Side-chain replacements in a minibinder against a DUF4365 protein

The target is a bacterial protein containing a DUF4365 domain, and the sequence used here may be only part of it. Its binding site combines an exposed strand edge, a neighboring helix and a patch of nonpolar side chains.

The target sequence is: MDTSQLEHIAEDHICSRLQQHGILVAKPKFDILGTDLLAFTDMKDGIKFCRIQSKGRSLLSSASSNVTIAKNHVSSGFIVFLYLVFCESDQRLYVFFESDIQQWSTNSKQKEYKLSISATTAKENLKHYEYDASKGKLIKAVIANAEASGEFHRLIYGCVSATLPPMVGAAFGTVINQND

The starting binder, 76 residues long, is: GVRFEIFIIEDTDNRAEIQIRDPETGRKLDFELYRNDKYDEKIAFKIAIAILAIASEYGREKDFDEFEIELFPKKR

Modelled complex:
């Protein structure tokens, strides 16, 4: 199974897991700093989201693999999921938050974070990052704090709030003229 | 101001396709929304507006201005 198929499968697993916590998931078909999925809460308190990048790797025919993440994609509110296939009957989902990714090694050009994965040590080395329900609760907390942290989340939230006043919550669009 | 069209394109499984279109240039920002039996078009429109605001922020970078949003019926 190729990497593209694995990442598609991973996205389905990620979505299923997040929906169990009432998290709304969207898949943009355009690039937003390496974002494969956007995750939202109920949006009662404005626009709050996190960005998710999905990675899929197989260790069936290879003793090792690598995951790389562009440094300029990583911010508060950015999450990486890793779907690992150890064998046909053993697939696992891992999740890494900003502070976890920042502990990865970097390449000599300092443009990427890199996680090296060995088939013989991965289960022990990654056991604390394996997805479970407590990780879903942490993701909700990341979303809840997105407007207070991250790159220009405050500006995005402020712009949308000012441009889309309380009537955005009335479930239809508003014509708001650009002020010159 | 700047106007954007938002279309909800129905599909046959547990996903809805949302298209945000700039009517002046024909450029599109498409996304899929993973949904279940509790899908709500109001939530879909809120997500589309959030994505448009996010895309406008990252697409303009230097000068983020107010924008105009109009909602339209599903594209056929």
């Amino acid at each position: 199974m190729d990497t593209s198929q694995l990442e598609h499968i991973a996205e389905d697993h990620i979505c299923s897991r997040l929906q169990q916590h009432g998290i709304l998931v969207a898949k943009p078909k355009f690039d937003i700093l390496g974002t494969d999925l956007l995750a939202f809460t109920d949006m009662k308190d404005g626009i709050k989201f996190c960005r998710i990048q999905s990675k899929g790797r197989s260790l069936l025919s290879s003793a090792s693999s690598n995951v790389t993440i562009a440094k300029n994609h990583v911010s508060s509110g950015f999450i990486v999921f890793l779907y690992l296939v150890f064998c046909e009957s053993d697939q696992r989902l891992y999740v890494f938050f900003e502070s976890d990714i920042q502990q990865w090694s970097t390449n000599s050009k300092q443009k990427e974070y890199k996680l090296s994965i060995s088939a013989t040590t991965a289960k022990e080395n990654l056991k604390h990052y394996e997805y479970d329900a407590s990780k879903g609760k942490l993701i909700k907390a990341v979303i809840a704090n997105a407007e207070a942290s991250g790159e220009f989340h405050r500006l995005i939230y402020g712009c949308v709030s000012a441009t889309l006043p309380p009537m955005v919550g009335a479930a239809f669009g508003t014509v708001i003229n650009q002020n010159d | 101001g700047v106007r954007f069209e938002i279309f909800i394109i129905e599909d046959t499984d547990n996903r809805a396709e949302i298209q945000i279109r700039d009517p002046e240039t024909g450029r599109k920002l498409d996304f899929e929304l993973y949904r279940n039996d509790k899908y709500d078009e109001k939530i879909a429109f809120k997500i589309a507006i959030a994505i448009l605001a996010i895309a406008s922020e990252y697409g303009r970078e230097k000068d983020f201005d107010e924008f105009e949003i109009e909602l339209f019926p599903k594209k056929r």

All structures and outcomes here are computed predictions, and none has been measured in a laboratory.

In the starting model, the binder's third strand pairs with the target's strand edge through backbone hydrogen bonds to Val25, Lys27 and Lys29. The binder's helix lies across the target's Leu24, Phe30, Ile32, Phe40 and Phe49. Each variant is made from the best design so far, called the incumbent, and is compared with it.

The first variant is F31Q, in the third strand, where the binder's Phe31 lightly touches the target from Ala26 to Lys29. The prediction for F31Q is that binding is sharply down. No reliable pose emerges, so there are no new contacts to inspect. The ring may support the pairing strand in a way that polar glutamine cannot. The starting design remains the incumbent.

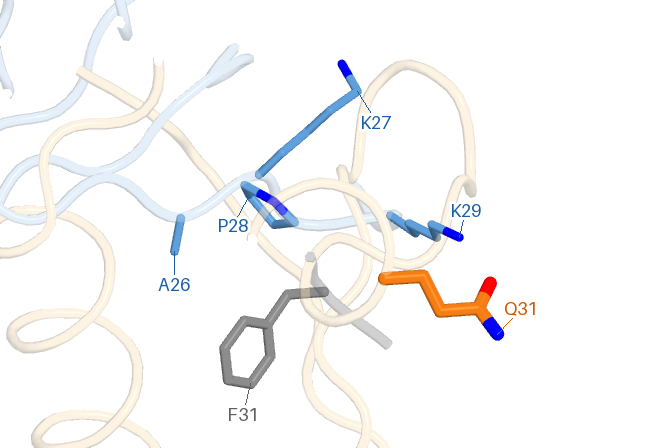
F31Q is overlaid on the earlier pose beside target Ala26, Lys27, Pro28 and Lys29, with the old side chain gray, the new one orange and target residues blue. These views use one predicted model apiece and draw its polar contacts as dashes; the description keeps to bonds found in a majority of the models.

Next comes E17D+L33M+F67M, spread over the second, third and fourth strands. The binder's Glu17 forms a salt bridge with target Lys29, its Leu33 grazes target Val25 and Ala26, and its Phe67 has no lasting partner. If you make these replacements, predicted binding stays put. The shorter aspartate keeps the bridge, and the methionines preserve nonpolar character, which probably explains the tolerance. A bridge from binder Arg15 to target Asp12 disappears at no evident net cost. The variant is not kept.

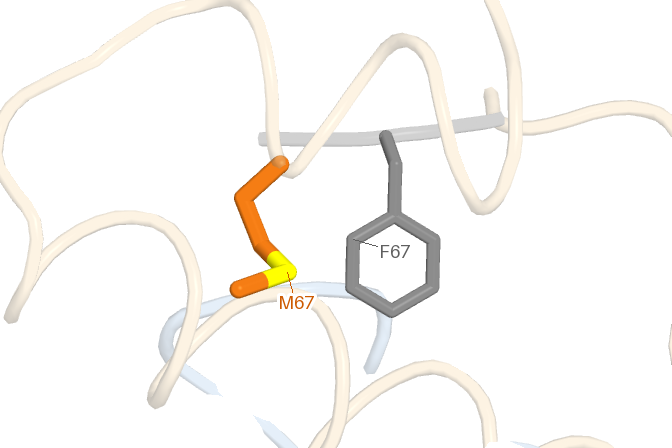
F67M is shown with the old binder overlaid on the new pose and no target residue near enough to draw.

Y58K replaces a helix tyrosine that rests against target Ile32 and Leu33 and hydrogen bonds to Glu151. The takeaway for Y58K is that modelled binding holds steady. Lysine finds no stable contact, but the binder shifts and its Ile49 meets target Val160, perhaps offsetting the loss. Tyr58 stays.

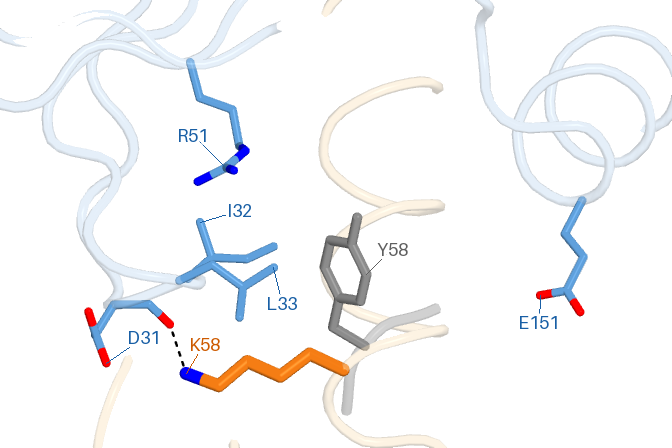
Y58K is shown with target Ile32, Leu33, Arg51 and Glu151.

I43N+F45Y+I49K makes the helix more polar. Binder Ile43 lies against target Leu24, binder Phe45 has no regular contact, and binder Ile49 brushes target Leu164. As for this combination, computed binding is essentially unaffected. Asn43 still meets Leu24, neither Tyr45 nor Lys49 engages the target, and binder Asn36 gains a hydrogen bond to the backbone of target Ile23. Little packing is given up, which may be why the polarity is tolerated. The incumbent stands.

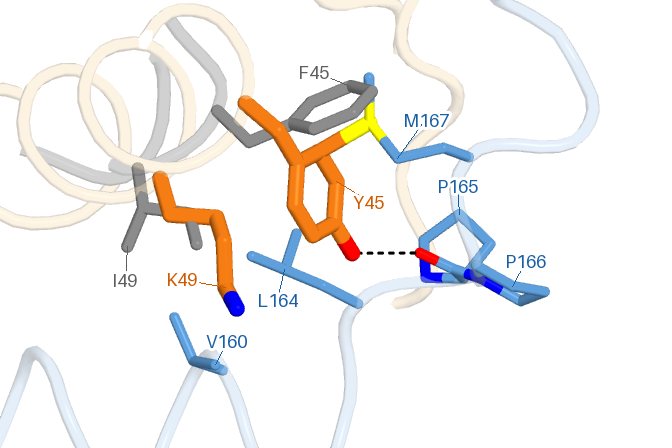
I49K and F45Y appear near target Val160, Leu164 and Pro166, with the old binder overlaid on the new pose.

V2I enlarges a first-strand valine that makes no steady contact with the target. The result for V2I: no real change in predicted binding. Isoleucine just reaches target Met167, apparently too lightly to matter, and is not adopted.

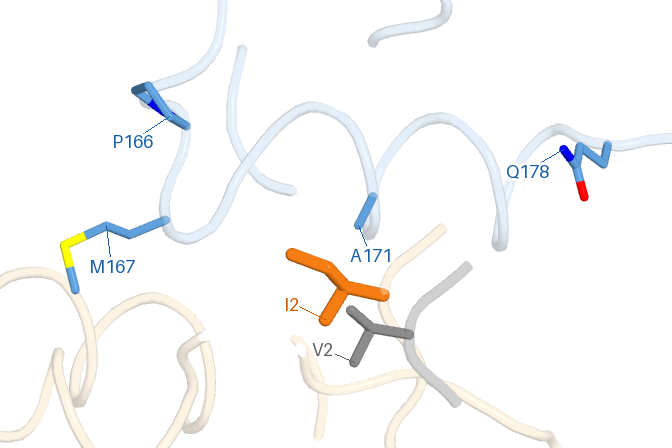
V2I is shown with target Pro166, Met167, Ala171 and Gln178.

Y34R alters the third strand, where binder Tyr34 packs against target Cys15, Val25 and Leu37 and makes backbone hydrogen bonds with Gln19 and Val25. With Y34R, the predicted affinity of the binder for the target rises. Arginine keeps the Cys15 contact and the backbone pairing with Val25, and trades the other contacts for a salt bridge with target Asp12. The likely advantage is that its long stem can still pack while its charged tip reaches the acid. The pose also shifts, bringing binder Tyr58 against target Arg51 and easing binder Ile43 away from target Leu24. This variant becomes the incumbent.

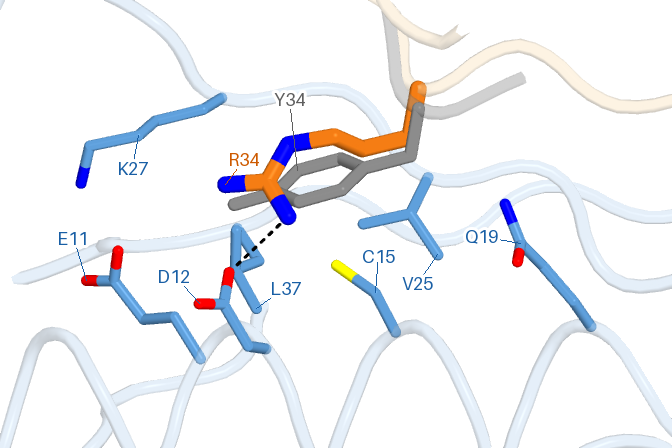
Y34R is shown with target Asp12, Cys15, Gln19, Val25 and Leu37.

F31M+K46R+I69V involves two strands and the helix. Binder Phe31 now rests on target Ala26, while Lys46 grazes target Met43 and Ile69 grazes target Ala162 and Thr163. The call for this trio is that predicted binding is far down. The binder cannot be placed with confidence, and the variant is dropped. The resemblance to F31Q casts suspicion on the loss of the ring, although the other replacements may contribute.

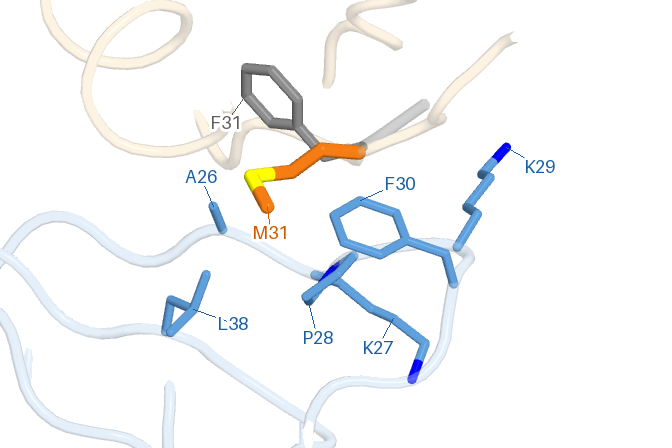
F31M is overlaid on the earlier pose near target Ala26, Pro28, Phe30 and Leu38.

N36S shortens a residue in the loop after the third strand, where binder Asn36 lightly touches target Gln19 and Leu24. If you make N36S, binding is expected to go down. Serine retains only the touch on Gln19. As the pose adjusts, binder Arg34 gains a bridge to target Glu11, and binder Tyr58 leaves target Arg51. These small changes do not clearly explain the decline. Asn36 is retained.

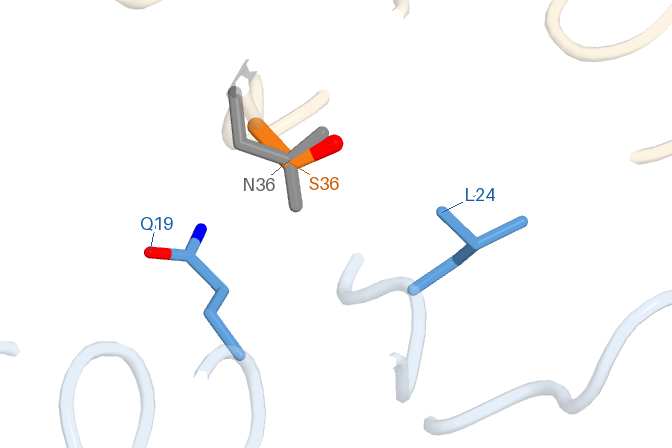
N36S is shown with target Gln19 and Leu24.

In R35K+I43L+R60Y, the binder's loop residue Arg35 starts out brushing target Gln19, its helix residue Ile43 brushes target Leu24, and its loop residue Arg60 has no steady partner. The takeaway here is that predicted binding improves. Lys35 makes a backbone hydrogen bond with Gln19 and Leu43 settles against Leu24, while Tyr60 stays unengaged. Leucine branches farther from the backbone than isoleucine and may fit this spot better, but no single replacement can be credited. All three pass into the new incumbent.

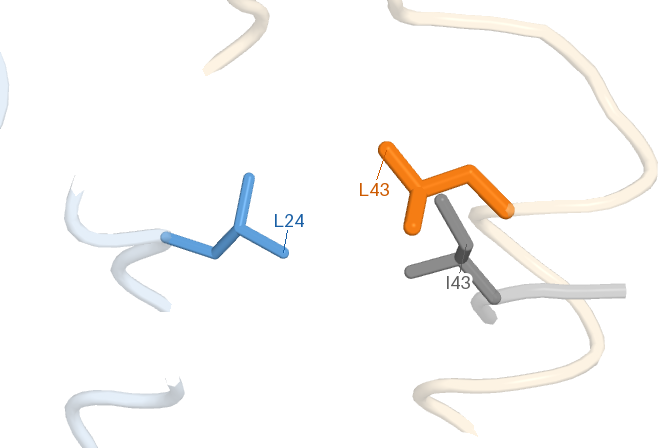
I43L is shown with target Leu24.

K35R+D65S+E68G changes the binder's Lys35, bonded to target Gln19, its loop residue Asp65, which skims target Pro166, and its fourth-strand Glu68, which lies on target Val175. On the matter of these replacements, modelled binding suffers badly. The binder takes a different pose, Arg35 loses the hydrogen bond, and Ser65 and Gly68 have no stable contacts. Glycine removes a packing surface and may loosen the strand, though its share of the damage is not isolated. The variant is discarded.

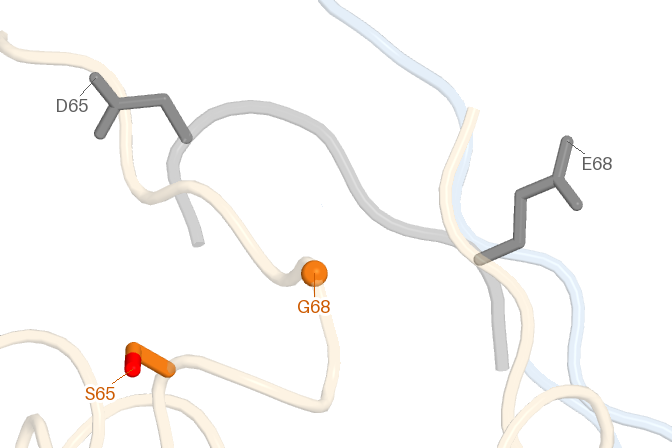
D65S and E68G are shown with the old binder overlaid on the new pose and no target residue within drawing range.

K46V+I51T+Y58H runs along the helix. Binder Lys46 grazes target Met43, Ile51 packs against target Phe30 and Leu38, and Tyr58 now contacts target Ile32, Leu33, Arg51 and Phe152. The prediction for this set: a much worse binder. Val46 reaches target Ile47, but Thr51 keeps only Phe30 and His58 only Leu33. The helix also loses its hold on target Phe152 and some packing on Phe40 and Leu155. Smaller, more polar residues probably cover this patch poorly. The earlier tolerance of Y58K hints that position 51 matters more, but that was a different background. The incumbent is unchanged.

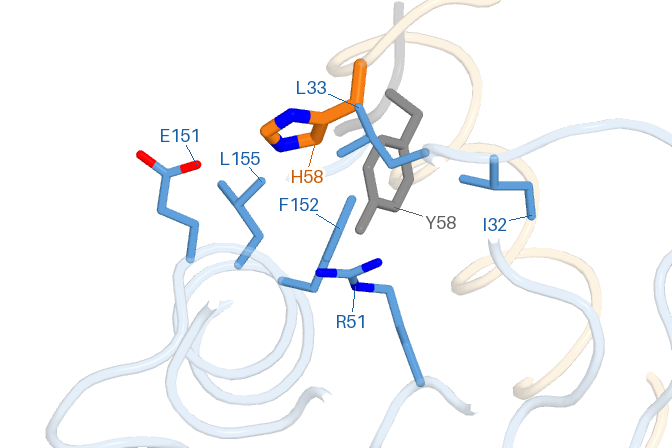
Y58H is shown with target Ile32, Leu33, Arg51 and Phe152.

L43E+I51L+A55Y concerns the same helix face, where binder Leu43 meets target Leu24, Ile51 meets target Phe30 and Leu38, and Ala55 also meets Phe30. With these replacements, computed affinity falls steeply. Glu43 only skims Leu24 and target Met43, Leu51 loses Phe30, and Tyr55 still touches that ring. Binder Ile54 and Glu57 lose their packing on target Phe40 and Phe152, respectively. A charge beside nonpolar residues, altered branching and a bulky ring in place of a methyl group could each disturb the fit. None is kept.

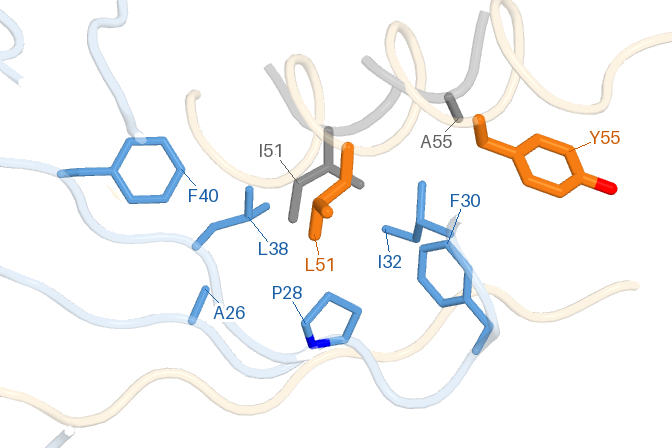
I51L and A55Y are shown with target Phe30, Ile32, Leu38 and Phe40.

L43F+A53S+I54M replaces the helix residues Leu43, on target Leu24, Ala53, on target Leu155, and Ile54, on target Ile32, Phe40 and Phe49. The call for this variant is that modelled binding is down. Phe43 adds target Met43, Ser53 leaves Leu155 for a faint contact with target Ser149, and Met54 exchanges Phe40 for target Leu38 and Arg51. Binder Glu57 and Tyr58 both lose target Phe152. The larger side chains may win local contacts at the expense of the seating of the whole helix. The incumbent stays.

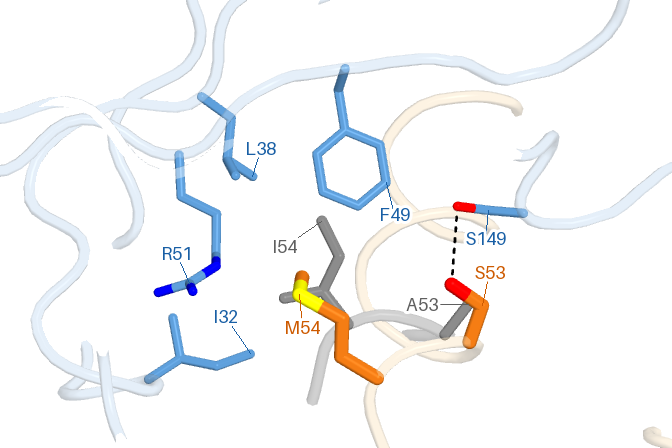
I54M and A53S appear with target Ile32, Leu38, Phe49, Arg51 and Ser149, the old binder overlaid on the new pose.

A53R changes only the helix alanine that touches target Leu155. If you make A53R, predicted binding stays about level. Arginine lies against target Ile47 instead, and binder Tyr58 trades target Phe152 for Phe49. The position seems to have room for a long, flexible side chain, with gains and losses balancing. Ala53 remains.

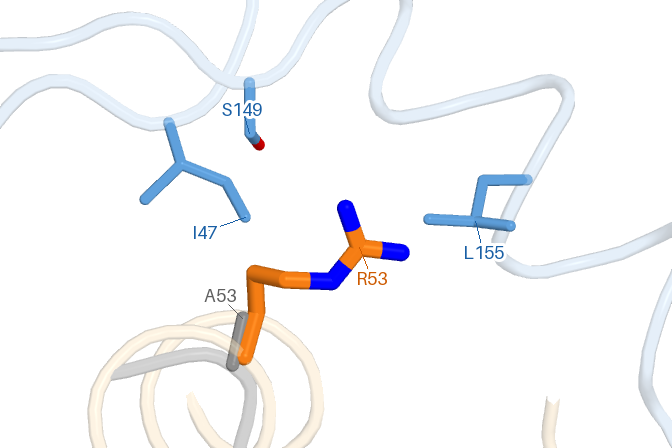
A53R appears with target Ile47, Ser149 and Leu155, the old binder overlaid on the new pose.

E57R reverses the charge of a helix residue lying against target Phe152 and Leu155. The takeaway for E57R is that computed binding holds steady. Arginine keeps Phe152, gives up Leu155, and both packs against target Glu151 and forms a salt bridge with it. The bridge may merely repay the lost packing, since water competes strongly for exposed charges. Glu57 is retained.

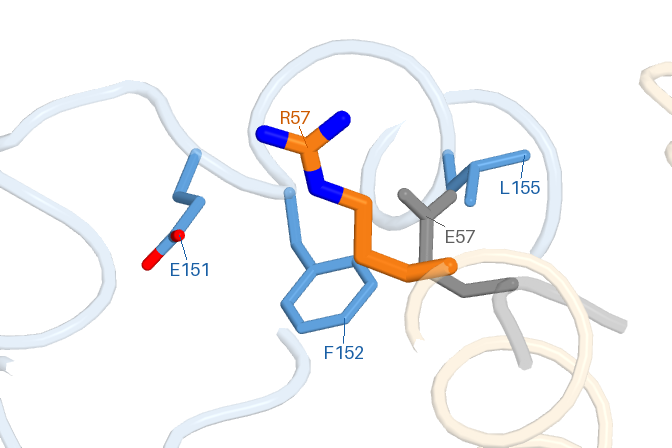
E57R is shown with target Glu151, Phe152 and Leu155.

T25S removes a methyl group from a binder loop residue with no lasting target contact. As for T25S, predicted binding is unaffected. Serine is equally unengaged, the probable reason for the tie, and the incumbent stands.

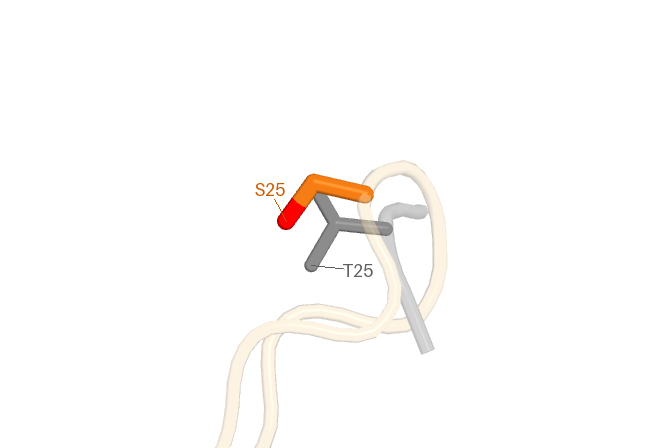
T25S is shown with no target residue close enough to draw.

E41D shortens an acidic helix residue that has no steady partner on the target. The result for E41D: no appreciable change in modelled binding. Aspartate keeps the charge and also finds no partner. Binder Lys46 gains packing on target Met43 while binder Ala53 loses target Leu155, seemingly an even exchange. The replacement is not kept.

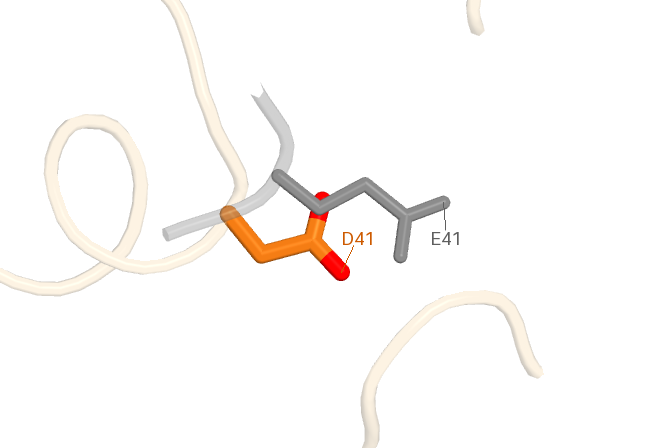
E41D is shown with no target residue in drawing range.

The best design overall is therefore Y34R+R35K+I43L+R60Y. It is predicted to bind far better than the starting design, and its interface is modelled with confidence.

Its sequence is: GVRFEIFIIEDTDNRAEIQIRDPETGRKLDFELRKNDKYDEKLAFKIAIAILAIASEYGYEKDFDEFEIELFPKKR

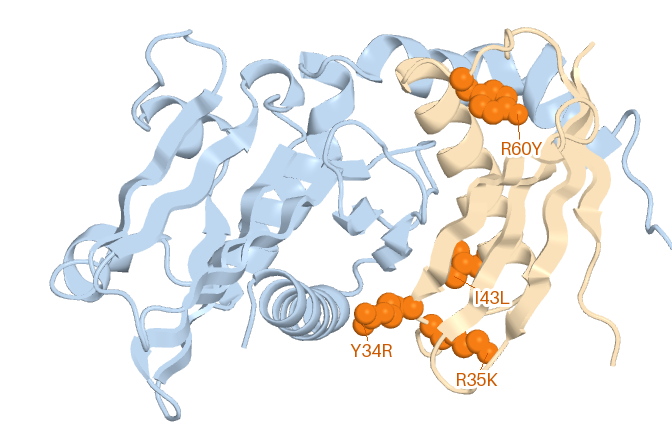
The final complex shows the target in pale blue, the binder in pale orange and the side chains that differ from the start as orange spheres.

Against this target, the predictions favor a binder whose third strand pairs with target Val25, Lys27 and Lys29 and keeps phenylalanine at binder position 31. Arginine at binder position 34, reaching target Asp12, is the only gain traced to a single replacement. Beside it, the favored loop has Lys35 and Asn36 near target Gln19.

On the binder's helix, the predictions favor closely fitted nonpolar side chains: Leu43 against target Leu24, Ile51 and a small Ala55 against target Phe30, and Ile54 among target Ile32, Phe40 and Phe49. Binder Tyr58 and Glu68 extend the contact surface, although the tyrosine is dispensable in the starting design. Binder positions 2, 25, 41, 53 and 57 accept the single replacements tried without benefit. The changes to avoid are glutamine at binder position 31 and serine at 36 and, on the weaker evidence of combined replacements, glycine at 68 or reshaping the helix face at 51, 54 and 55.